Reading a nanobody interface on a rhodanese domain, one variant at a time

How does a nanobody hold a surface that is greasy in one patch and charged in the next? That is the problem posed by this site on the Rhodanese domain-containing protein from Geobacteraceae. Helices offer small alanines, an isoleucine and a methionine, while nearby loops offer histidines, an aspartate and exposed backbone. A binder needs nonpolar side chains for the first region and polar partners for the second, all on the same few loops. Structures and binding effects in this document alike come from computation, not from experiment.

Target sequence: MKYVSALLIILTPSFLSAGQIPTVCHNELASWIKANKKLSIVDIQNAEGFRAHNYDHSLAAGNDPARLKKIAARLRSTKGRVIVVSATGGNDAVHAAESLERGGVQHSRILVLEGGMEAAAKNAACECCKPAQSGKTE
Starting nanobody sequence: EVQLVESGGGLVQPGGSLRLSCVGSGRTFSTYSVGWYRQAPGQEPEFLARINTRGNTYYADSVKGRFTISRDLAKSTVYLQMDYLKPEDTAVYYCNANNLLLGQTAWGQGTQVTVSS

Predicted complex (target, then binder):
Amino acid sequence: MKYVSALLIILTPSFLSAGQIPTVCHNELASWIKANKKLSIVDIQNAEGFRAHNYDHSLAAGNDPARLKKIAARLRSTKGRVIVVSATGGNDAVHAAESLERGGVQHSRILVLEGGMEAAAKNAACECCKPAQSGKTE
Amino acid sequence: EVQLVESGGGLVQPGGSLRLSCVGSGRTFSTYSVGWYRQAPGQEPEFLARINTRGNTYYADSVKGRFTISRDLAKSTVYLQMDYLKPEDTAVYYCNANNLLLGQTAWGQGTQVTVSS
Repeated sequence: MKYVSALLIILTPSFLSAGQIPTVCHNELASWIKANKKLSIVDIQNAEGFRAHNYDHSLAAGNDPARLKKIAARLRSTKGRVIVVSATGGNDAVHAAESLERGGVQHSRILVLEGGMEAAAKNAACECCKPAQSGKTE
Repeated sequence: EVQLVESGGGLVQPGGSLRLSCVGSGRTFSTYSVGWYRQAPGQEPEFLARINTRGNTYYADSVKGRFTISRDLAKSTVYLQMDYLKPEDTAVYYCNANNLLLGQTAWGQGTQVTVSS
């Protein structure tokens, strides 16, 4: 990562604040949506994946850097968390999150959906939601 | 858990029309996004159309203009109106329901559509 926000260069290296994008589990995201928490969802799936499964009101960026830049410009003036969703939650989602940050979305607002839309659609277990005991429900 | 039953398939001549129905069980069917897929023998499943919980529709390019998805929430039913049918439309048609907030997905058993003269 060669470039990060310079906003906090004086006290801390911007590199450290830009180097880590946390994840959120689909169960947790679902609870936030049900509770009407302020948030935005940026969806980078291709058209086929988006048509198969998408969250209501999500912003469809696809794999288009220009569209992602426009979304970042729109979101930097909003409040609430910004959730990046991809098909699988891999490096493509991290790269999109970094692009949003470069576009002015505060680092602290940005999360990546763990396991992406594929995990969410099949209700797969995720790291932050693993049961304390194997085999227990909830 | 929602259960889905497709109906309305059958044999039709090229250029004809069929209306498929996907009936969902359960009181929460209106909270599901419902789509139609098809699969011909030896081929991968193909997405056709989807109607989300807010009524927004999405179509595959291959069927846009010929197929129309709609719903009747009072009857817990989603329809696929298929017009100008071609032999290439011959397949088993499946409906799919998805609710990301409940973490639930369901598929129907399928209904056969055969287009031949």

Residues are numbered sequentially along each chain as shown. In the starting model, the nanobody's CDR3 residues Leu100 and Leu101 cover the greasy patch, around target Ala30, Ile33, Tyr55, Met117 and Ala120. Its CDR2 residues Arg50, Thr53 and Arg54 face the target's polar stretch from Arg51 to His57. Each variant below is compared with the parent sequence, meaning the best design so far.

1. The variant L101W + L102K changes two neighbors in CDR3. In the parent sequence, the nanobody's Leu101 rests against target Ala30, Ile33, Lys34 and Tyr55, and its backbone hydrogen-bonds to Lys34. Leu102 has no steady partner on the target. What happens when the first becomes a large aromatic and the second a positive charge?
Prediction: the variant is strongly disfavored by the calculation, and the parent sequence stays. The model finds no placement it trusts, so no new contacts can be read. Tryptophan's bulk may not fit where leucine did, but the two mutations are not separated.

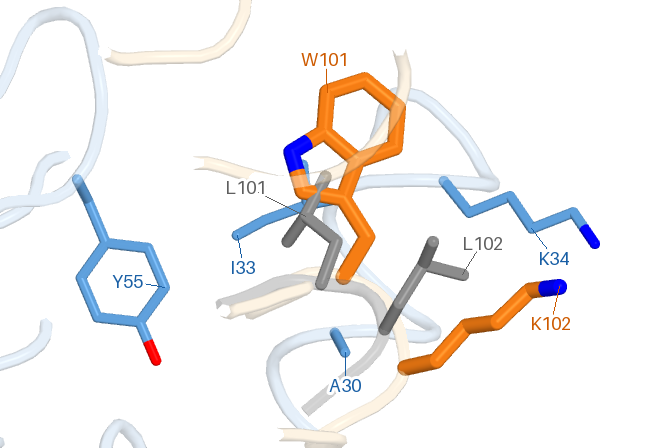
Close-up of L101W + L102K, with the old side chains in gray, the new ones in orange and target residues Ala30, Ile33, Lys34 and Tyr55 in blue. These views use one predicted model apiece and draw its polar contacts as dashes; the text follows the consensus of the predictions, so the two can differ.

2. N98V swaps a polar CDR3 side chain for a nonpolar one of similar size. The nanobody's Asn98 sits at the rim, only grazing target Ala121. Does a greasy side chain suit this edge?
Prediction: N98V is predicted to improve binding, and it joins the parent sequence. Val98 makes light contact with target Ala52, His53 and Ala121. Elsewhere, Leu100 now reaches His53, and the backbone of the nanobody's Gly103 pairs with that of target Asn123. A nonpolar side chain plausibly sits more easily beside the alanines than an amide does.

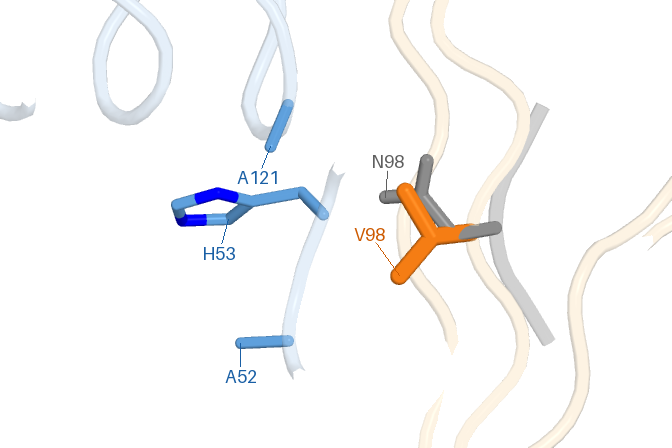
Close-up of N98V with target residues Ala52, His53 and Ala121.

3. G103F puts an aromatic ring where CDR3 has no side chain at all. The nanobody's Gly103 touches the target only through the backbone hydrogen bond to Asn123. Can a ring here find a partner of its own?
Prediction: the modelled interface deteriorates, and the parent sequence is kept. Phe103 does find neighbors, namely target His26, Asn27, Ala30 and Asn123. But Leu100 loses His53 and Met117, and Leu101 trades its side-chain contact with Lys34 for a backbone hydrogen bond. The ring's bulk probably disturbs the leucines beside it.

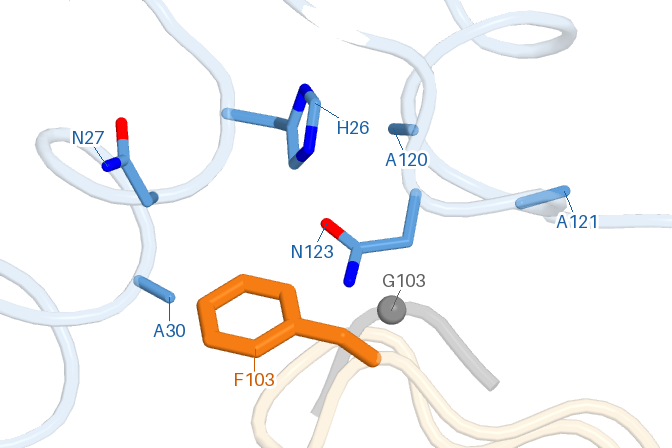
Close-up of G103F with target residues His26, Asn27, Ala30, Ala120, Ala121 and Asn123.

4. V98Y + L100V enlarges one CDR3 side chain and trims another. The nanobody's Val98 lightly touches target Ala52, His53 and Ala121, while Leu100 spans His53, Asn54, Tyr55, Met117, Ala120 and Ala121. Can bulk be moved from position 100 to position 98?
Prediction: this exchange is computed to be highly unfavorable, so neither mutation is carried forward. The modelled complex is too uncertain to show new contacts. Valine is smaller than leucine and may fill the greasy patch less well, yet the tyrosine could equally be at fault.

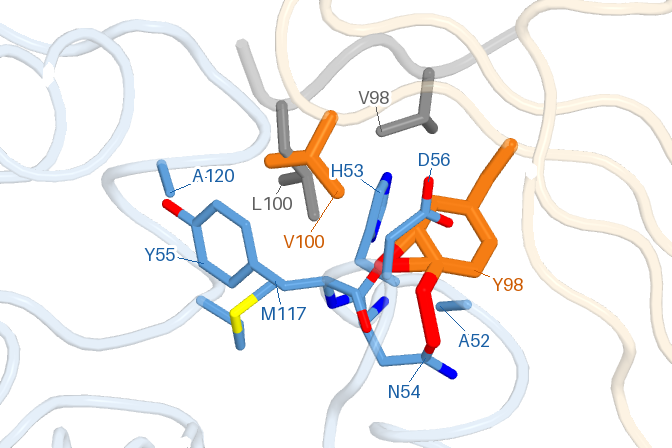
Close-up of V98Y + L100V with target residues Ala52, His53, Asn54, Tyr55, Asp56, Met117 and Ala120.

5. R54N replaces a long, positively charged CDR2 side chain with a short, neutral one. The nanobody's Arg54 lies against target Asp56 and His57. Is its charge needed next to an aspartate?
Prediction: R54N is expected to enhance affinity, and Asn54 enters the parent sequence. It still touches Asp56, though not His57. Its neighbor in the nanobody, Asn52, now hydrogen-bonds to target Asn54 and Asp56. The shorter side chain may leave room for these bonds, which would offset the lost charge attraction.

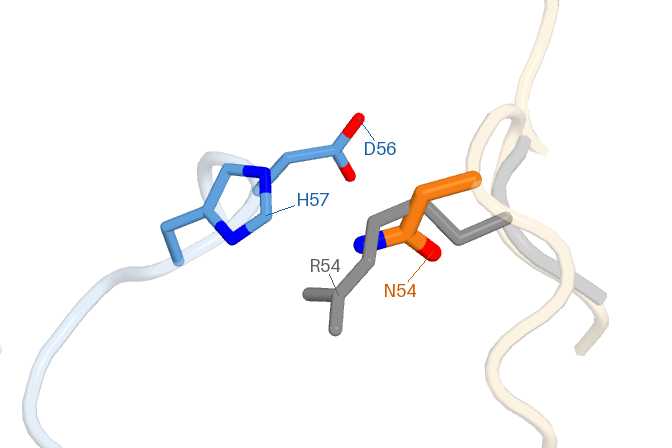
Close-up of R54N with target residues Asp56 and His57.

6. N54E + G103F joins a CDR2 mutation to the CDR3 ring seen before. In the parent sequence, the nanobody's Asn54 touches target Asp56, and Gly103 pairs through its backbone with Asn123. What does an acid do at position 54 with a ring at position 103?
Prediction: binding is predicted to be badly impaired, and the parent sequence is unchanged. Glu54 hydrogen-bonds to target His57 but also sits near Asp56, an acid beside an acid. Asn52 loses both its hydrogen bonds. Phe103 meets His26, Asn27, Ala30 and Asn123, as it did earlier. Charge repulsion is a likely contributor, though the pair is tested only together.

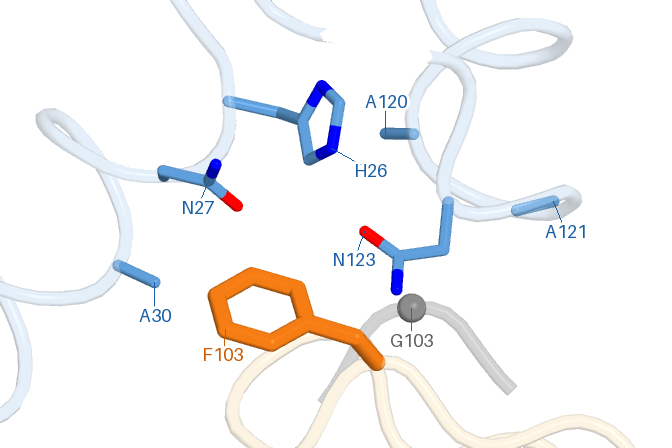
Close-up of the G103F mutation in this variant, with target residues His26, Asn27, Ala30, Ala120, Ala121 and Asn123.

7. R50K exchanges one positive CDR2 side chain for another. The nanobody's Arg50 hydrogen-bonds to the backbone of target Arg51 and Ala52 and also rests on Ala52. Is a positive charge all that this position requires?
Prediction: R50K is heavily disfavored by the calculation, and Arg50 remains. Lys50 keeps the hydrogen bond to the backbone of Arg51 but not the one to Ala52. Tyr58 gains contact with Arg51, while Leu100 loses target Asn54. The inference is that charge alone does not replace arginine here.

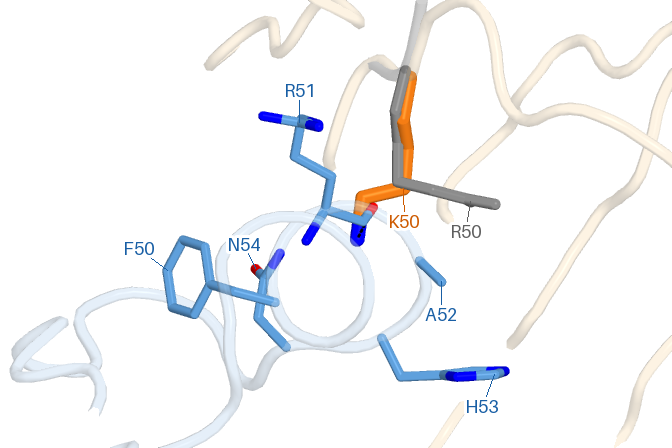
Close-up of R50K with target residues Phe50, Arg51, Ala52, His53 and Asn54.

8. R50E reverses the charge at the same position, where the nanobody's Arg50 bonds to the backbone of target Arg51 and Ala52. Target Arg51 is itself positive. Could an acid be the better neighbor?
Prediction: affinity is expected to fall sharply, and the parent sequence holds. The model gives no dependable placement, so there is no new contact with Arg51 to point to. Glutamate is shorter than arginine and opposite in charge, and either difference may matter.

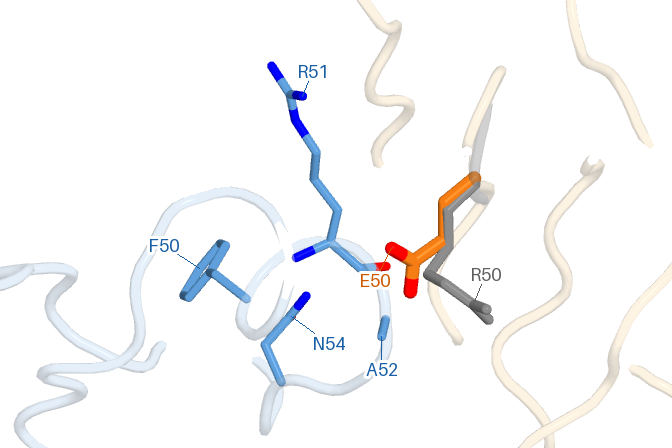
Close-up of R50E laid onto the earlier design's pose, with target residues Phe50, Arg51, Ala52 and Asn54.

9. N54E + T105E adds an acid to each of two loops. The nanobody's Asn54 touches target Asp56 from CDR2, and Thr105, in CDR3, hydrogen-bonds to the backbone of Ala121. How does the site receive two more negative charges?
Prediction: the modelled interface deteriorates greatly, and neither acid is retained. Glu54 reaches target His57, again with Asp56 close by, and Asn52 loses its hydrogen bonds. Glu105 merely brushes Ala121. Repulsion between Glu54 and Asp56 is again a plausible cause, but the share due to Glu105 is unknown.

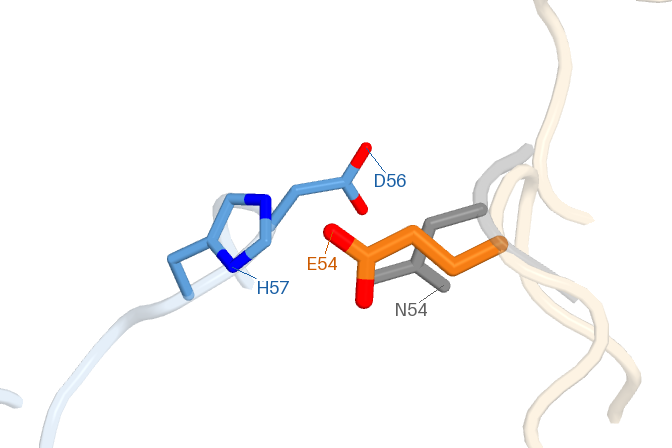
Close-up of the N54E mutation in this variant, with target residues Asp56 and His57.

10. Y59D + L100A changes one residue in CDR2 and one in CDR3. The nanobody's Tyr59 has only slight contact with target Arg51, whereas Leu100 covers Asn54, Tyr55, Met117, Ala120 and Ala121. Can an acid near Arg51 make up for a smaller side chain on the greasy patch?
Prediction: the combination is computed to be very unfavorable, and the parent sequence stands. No reliable arrangement emerges. Alanine offers much less nonpolar surface than leucine, which may be part of the reason, but the effect of Y59D cannot be told apart.

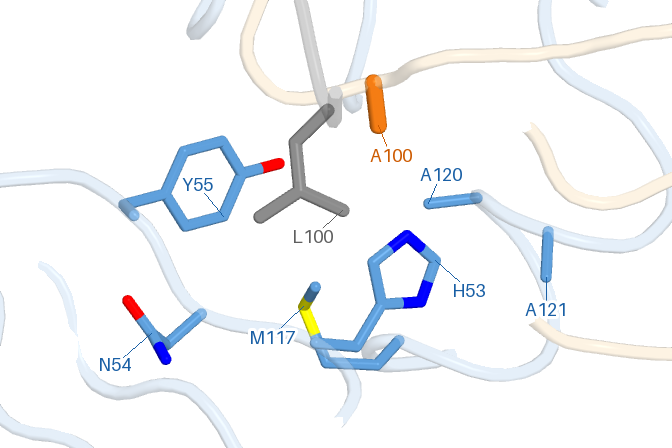
Close-up of the L100A mutation in this variant, with target residues His53, Asn54, Tyr55, Met117, Ala120 and Ala121.

11. R50S + L101I shortens a CDR2 side chain and reshapes a CDR3 one. The nanobody's Arg50 bonds to the backbone of target Arg51 and Ala52, and Leu101 lies on Ala30, Ile33 and Lys34. Will small, neutral serine and branched isoleucine serve as well?
Prediction: a large loss of affinity is expected, so both original residues stay. Ser50 keeps only the hydrogen bond to the backbone of Arg51. Ile101 touches the same three residues as leucine did. Val98 gains His53, but Asn52 loses Asp56. Serine's small size may be to blame, though the pairing leaves that open.

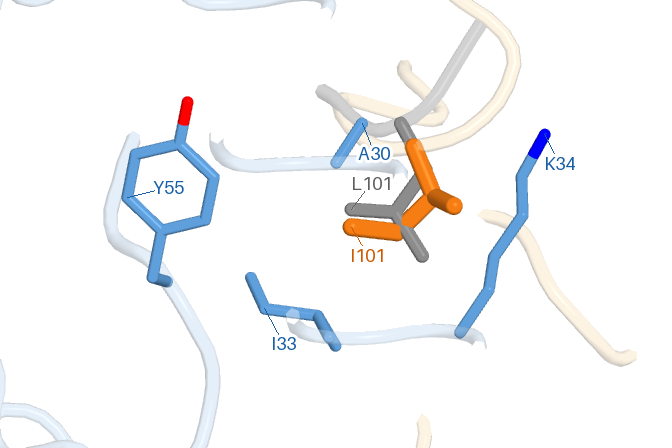
Close-up of the L101I mutation in this variant, with target residues Ala30, Ile33, Lys34 and Tyr55.

12. L100F tests position 100 alone, trading an aliphatic side chain for an aromatic one. The nanobody's Leu100 touches target Asn54, Tyr55, Met117, Ala120 and Ala121. Would a ring cover this patch more fully?
Prediction: L100F is predicted to impair binding, and Leu100 is kept. Phe100 holds all those neighbors except Asn54, but the whole pose shifts. Arg50 loses its bond to the backbone of Arg51, and Asn52 and Asn54 both lose Asp56. New contacts from Tyr37, Phe47 and Tyr58 do not compensate. The larger ring probably forces the shift.

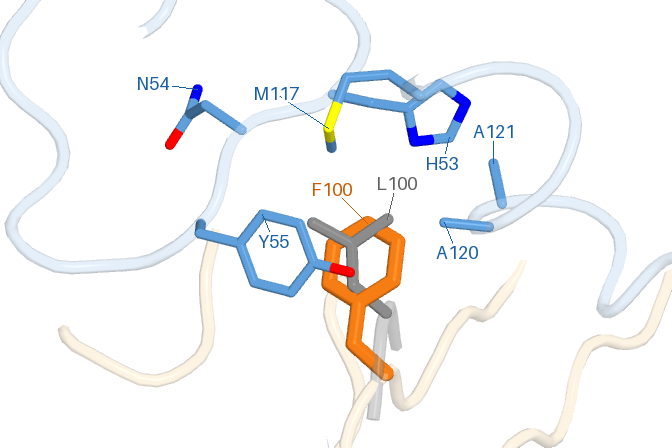
Close-up of L100F with target residues His53, Asn54, Tyr55, Met117, Ala120 and Ala121.

13. G103N places a polar side chain at the CDR3 glycine whose backbone pairs with target Asn123. Could an amide suit the polar residues nearby?
Prediction: the calculation disfavors G103N by a wide margin, and glycine remains. Asn103 touches target His26 and Asn27 and preserves the backbone hydrogen bond to Asn123. Farther away, however, Arg50 loses the backbone of Arg51, and Asn52 and Thr53 lose Asp56. Those lost polar contacts may explain the result better than anything at position 103 itself.

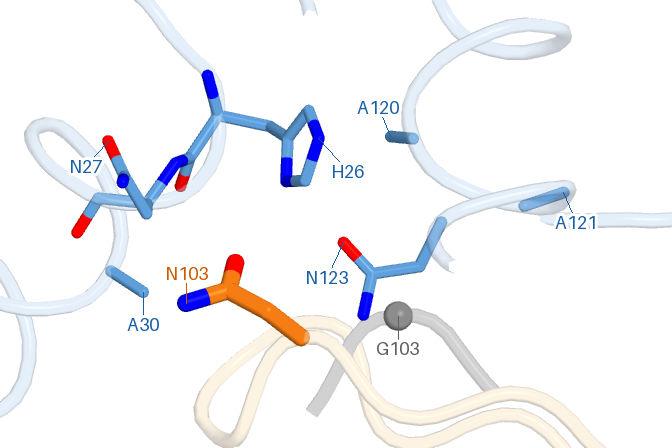
Close-up of G103N with target residues His26, Asn27, Ala30, Ala120, Ala121 and Asn123.

14. R50Q keeps a polar side chain in CDR2 but removes the charge. The nanobody's Arg50 still bonds to the backbone of target Arg51 and Ala52. Can a neutral amide take over that work?
Prediction: binding is predicted to suffer severely, and the parent sequence is retained. The model cannot settle the complex, so replacement contacts are unknown. Glutamine is shorter than arginine as well as uncharged, which may leave it a poor substitute.

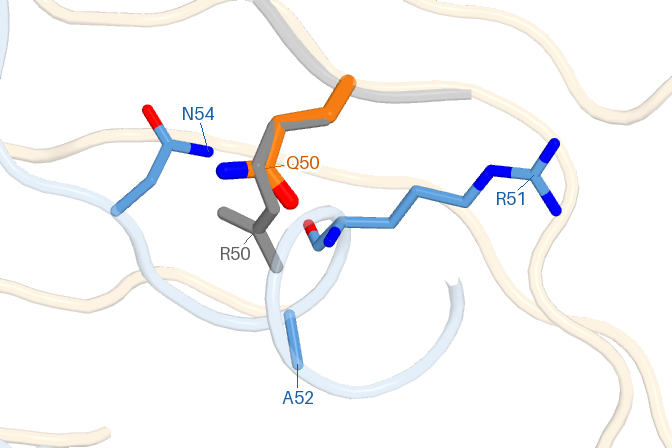
Close-up of R50Q laid onto the earlier design's pose, with target residues Arg51, Ala52 and Asn54.

15. G103F + T105E brings two mutations already seen in other company into one CDR3. The nanobody's Gly103 pairs through its backbone with target Asn123, and Thr105 hydrogen-bonds to the backbone of Ala121. What do a ring and an acid do side by side?
Prediction: the modelled interface improves, and both mutations enter the parent sequence. Phe103 lies against target His26, Asn27 and Asn123, while Glu105 hydrogen-bonds to His53. Val98 also touches His53, and Asn54 reaches His57. Arg50 gives up the backbone of Ala52, and Leu100 gives up Ala120. An acid is a natural partner for histidine, but credit belongs to the pair, since Glu105 is never tested alone.

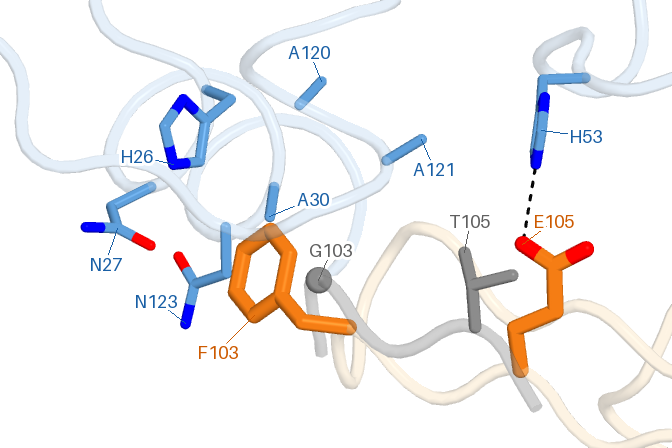
Close-up of G103F + T105E with target residues His26, Asn27, Ala30, His53, Ala120, Ala121 and Asn123.

16. R50K returns, now in the new parent sequence. Here the nanobody's Arg50 bonds to the backbone of target Arg51 only. Does lysine fare differently in these surroundings?
Prediction: the mutation is again computed to be highly unfavorable, and arginine stays. Lys50 actually bonds to the backbone of both Arg51 and Ala52, so its own contacts do not explain the result. Leu100 and Glu105 both lose His53, which may be part of the cost.

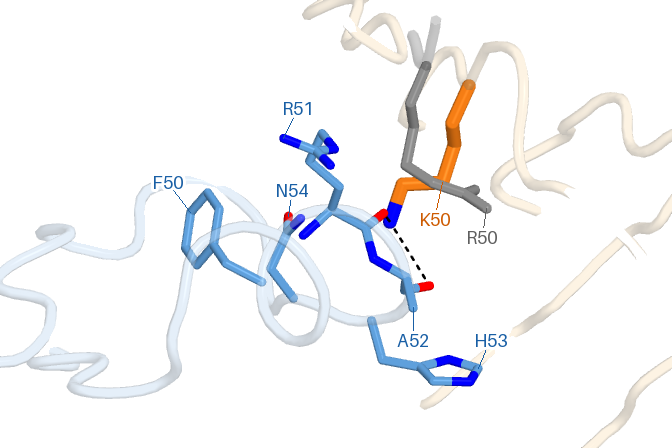
Close-up of R50K in the new parent sequence, with target residues Phe50, Arg51, Ala52, His53 and Asn54.

17. L100I + F103Y makes two modest changes in CDR3. The nanobody's Leu100 touches target His53, Asn54, Tyr55, Met117 and Ala121, and Phe103 touches His26, Asn27 and Asn123. Can a branched side chain and an added hydroxyl refine the fit?
Prediction: affinity is expected to drop, and the parent sequence is left as it was. Tyr103 gains hydrogen bonds to target His26 and Asn27, but Ile100 loses Ala121. Isoleucine's different shape may fit less well, though the contacts do not settle which mutation costs more.

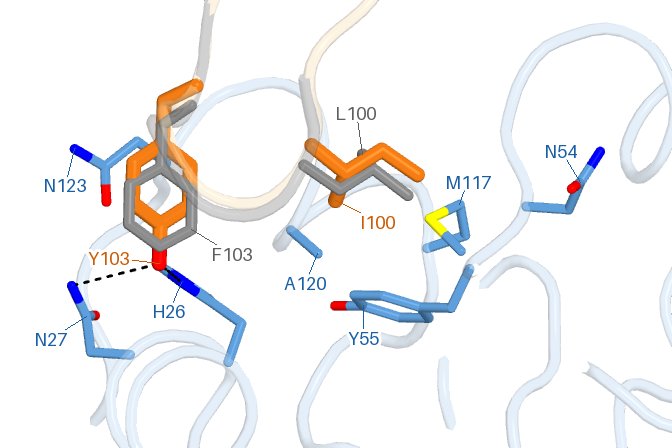
Close-up of L100I + F103Y with target residues His26, Asn27, Asn54, Tyr55, Met117, Ala120 and Asn123.

The best design overall is therefore the parent sequence set by variant 15. It differs from the start by N98V + R54N + G103F + T105E, is predicted to bind far better than the start, and has a confidently modelled interface.

Final nanobody sequence: EVQLVESGGGLVQPGGSLRLSCVGSGRTFSTYSVGWYRQAPGQEPEFLARINTNGNTYYADSVKGRFTISRDLAKSTVYLQMDYLKPEDTAVYYCNAVNLLLFQEAWGQGTQVTVSS

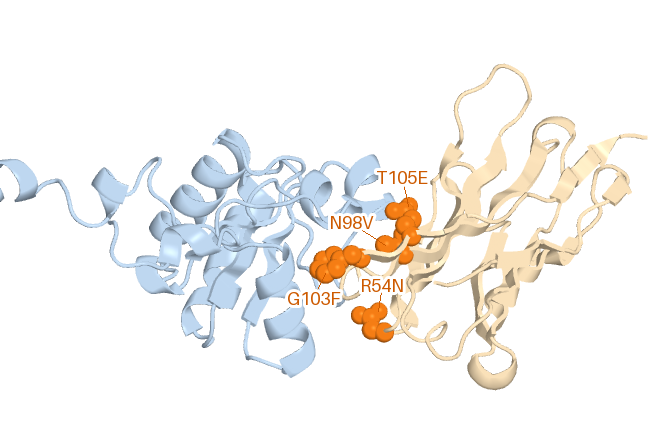
The whole final complex, with the target in pale blue, the nanobody in pale orange and the side chains that differ from the start as orange spheres.

What does this target want from a binder? The predictions favor leucine at position 100, set against target Tyr55 and Met117. Phenylalanine alone is worse there, and valine, alanine and isoleucine all appear in losing pairs. Leucine is also the safer choice at position 101, over Ala30, Ile33 and Lys34, although its replacements are never tested alone.

Arginine at position 50 is the clearest requirement. Lysine, glutamate and glutamine each cost a great deal on their own, and serine fails in a pair. Its bonds to the target's backbone probably matter, but they do not account for everything.

Around target Asp56, the predictions favor a short, neutral asparagine at position 54, with Asn52 and Thr53 bonding nearby. Glutamate at 54 is best avoided, since both variants that carry it do badly, though each also carries a second mutation. At the rim, a small nonpolar valine suits position 98.

Positions 103 and 105 are best considered together. Phenylalanine at 103 loses in an earlier parent sequence but succeeds alongside Glu105, which meets target His53. Asparagine at 103 is unfavorable, and tyrosine there is unproven. The broader advice is to keep greasy side chains of the right size on the helical patch, match polar groups to the loops, and check whether a new contact costs an old one elsewhere.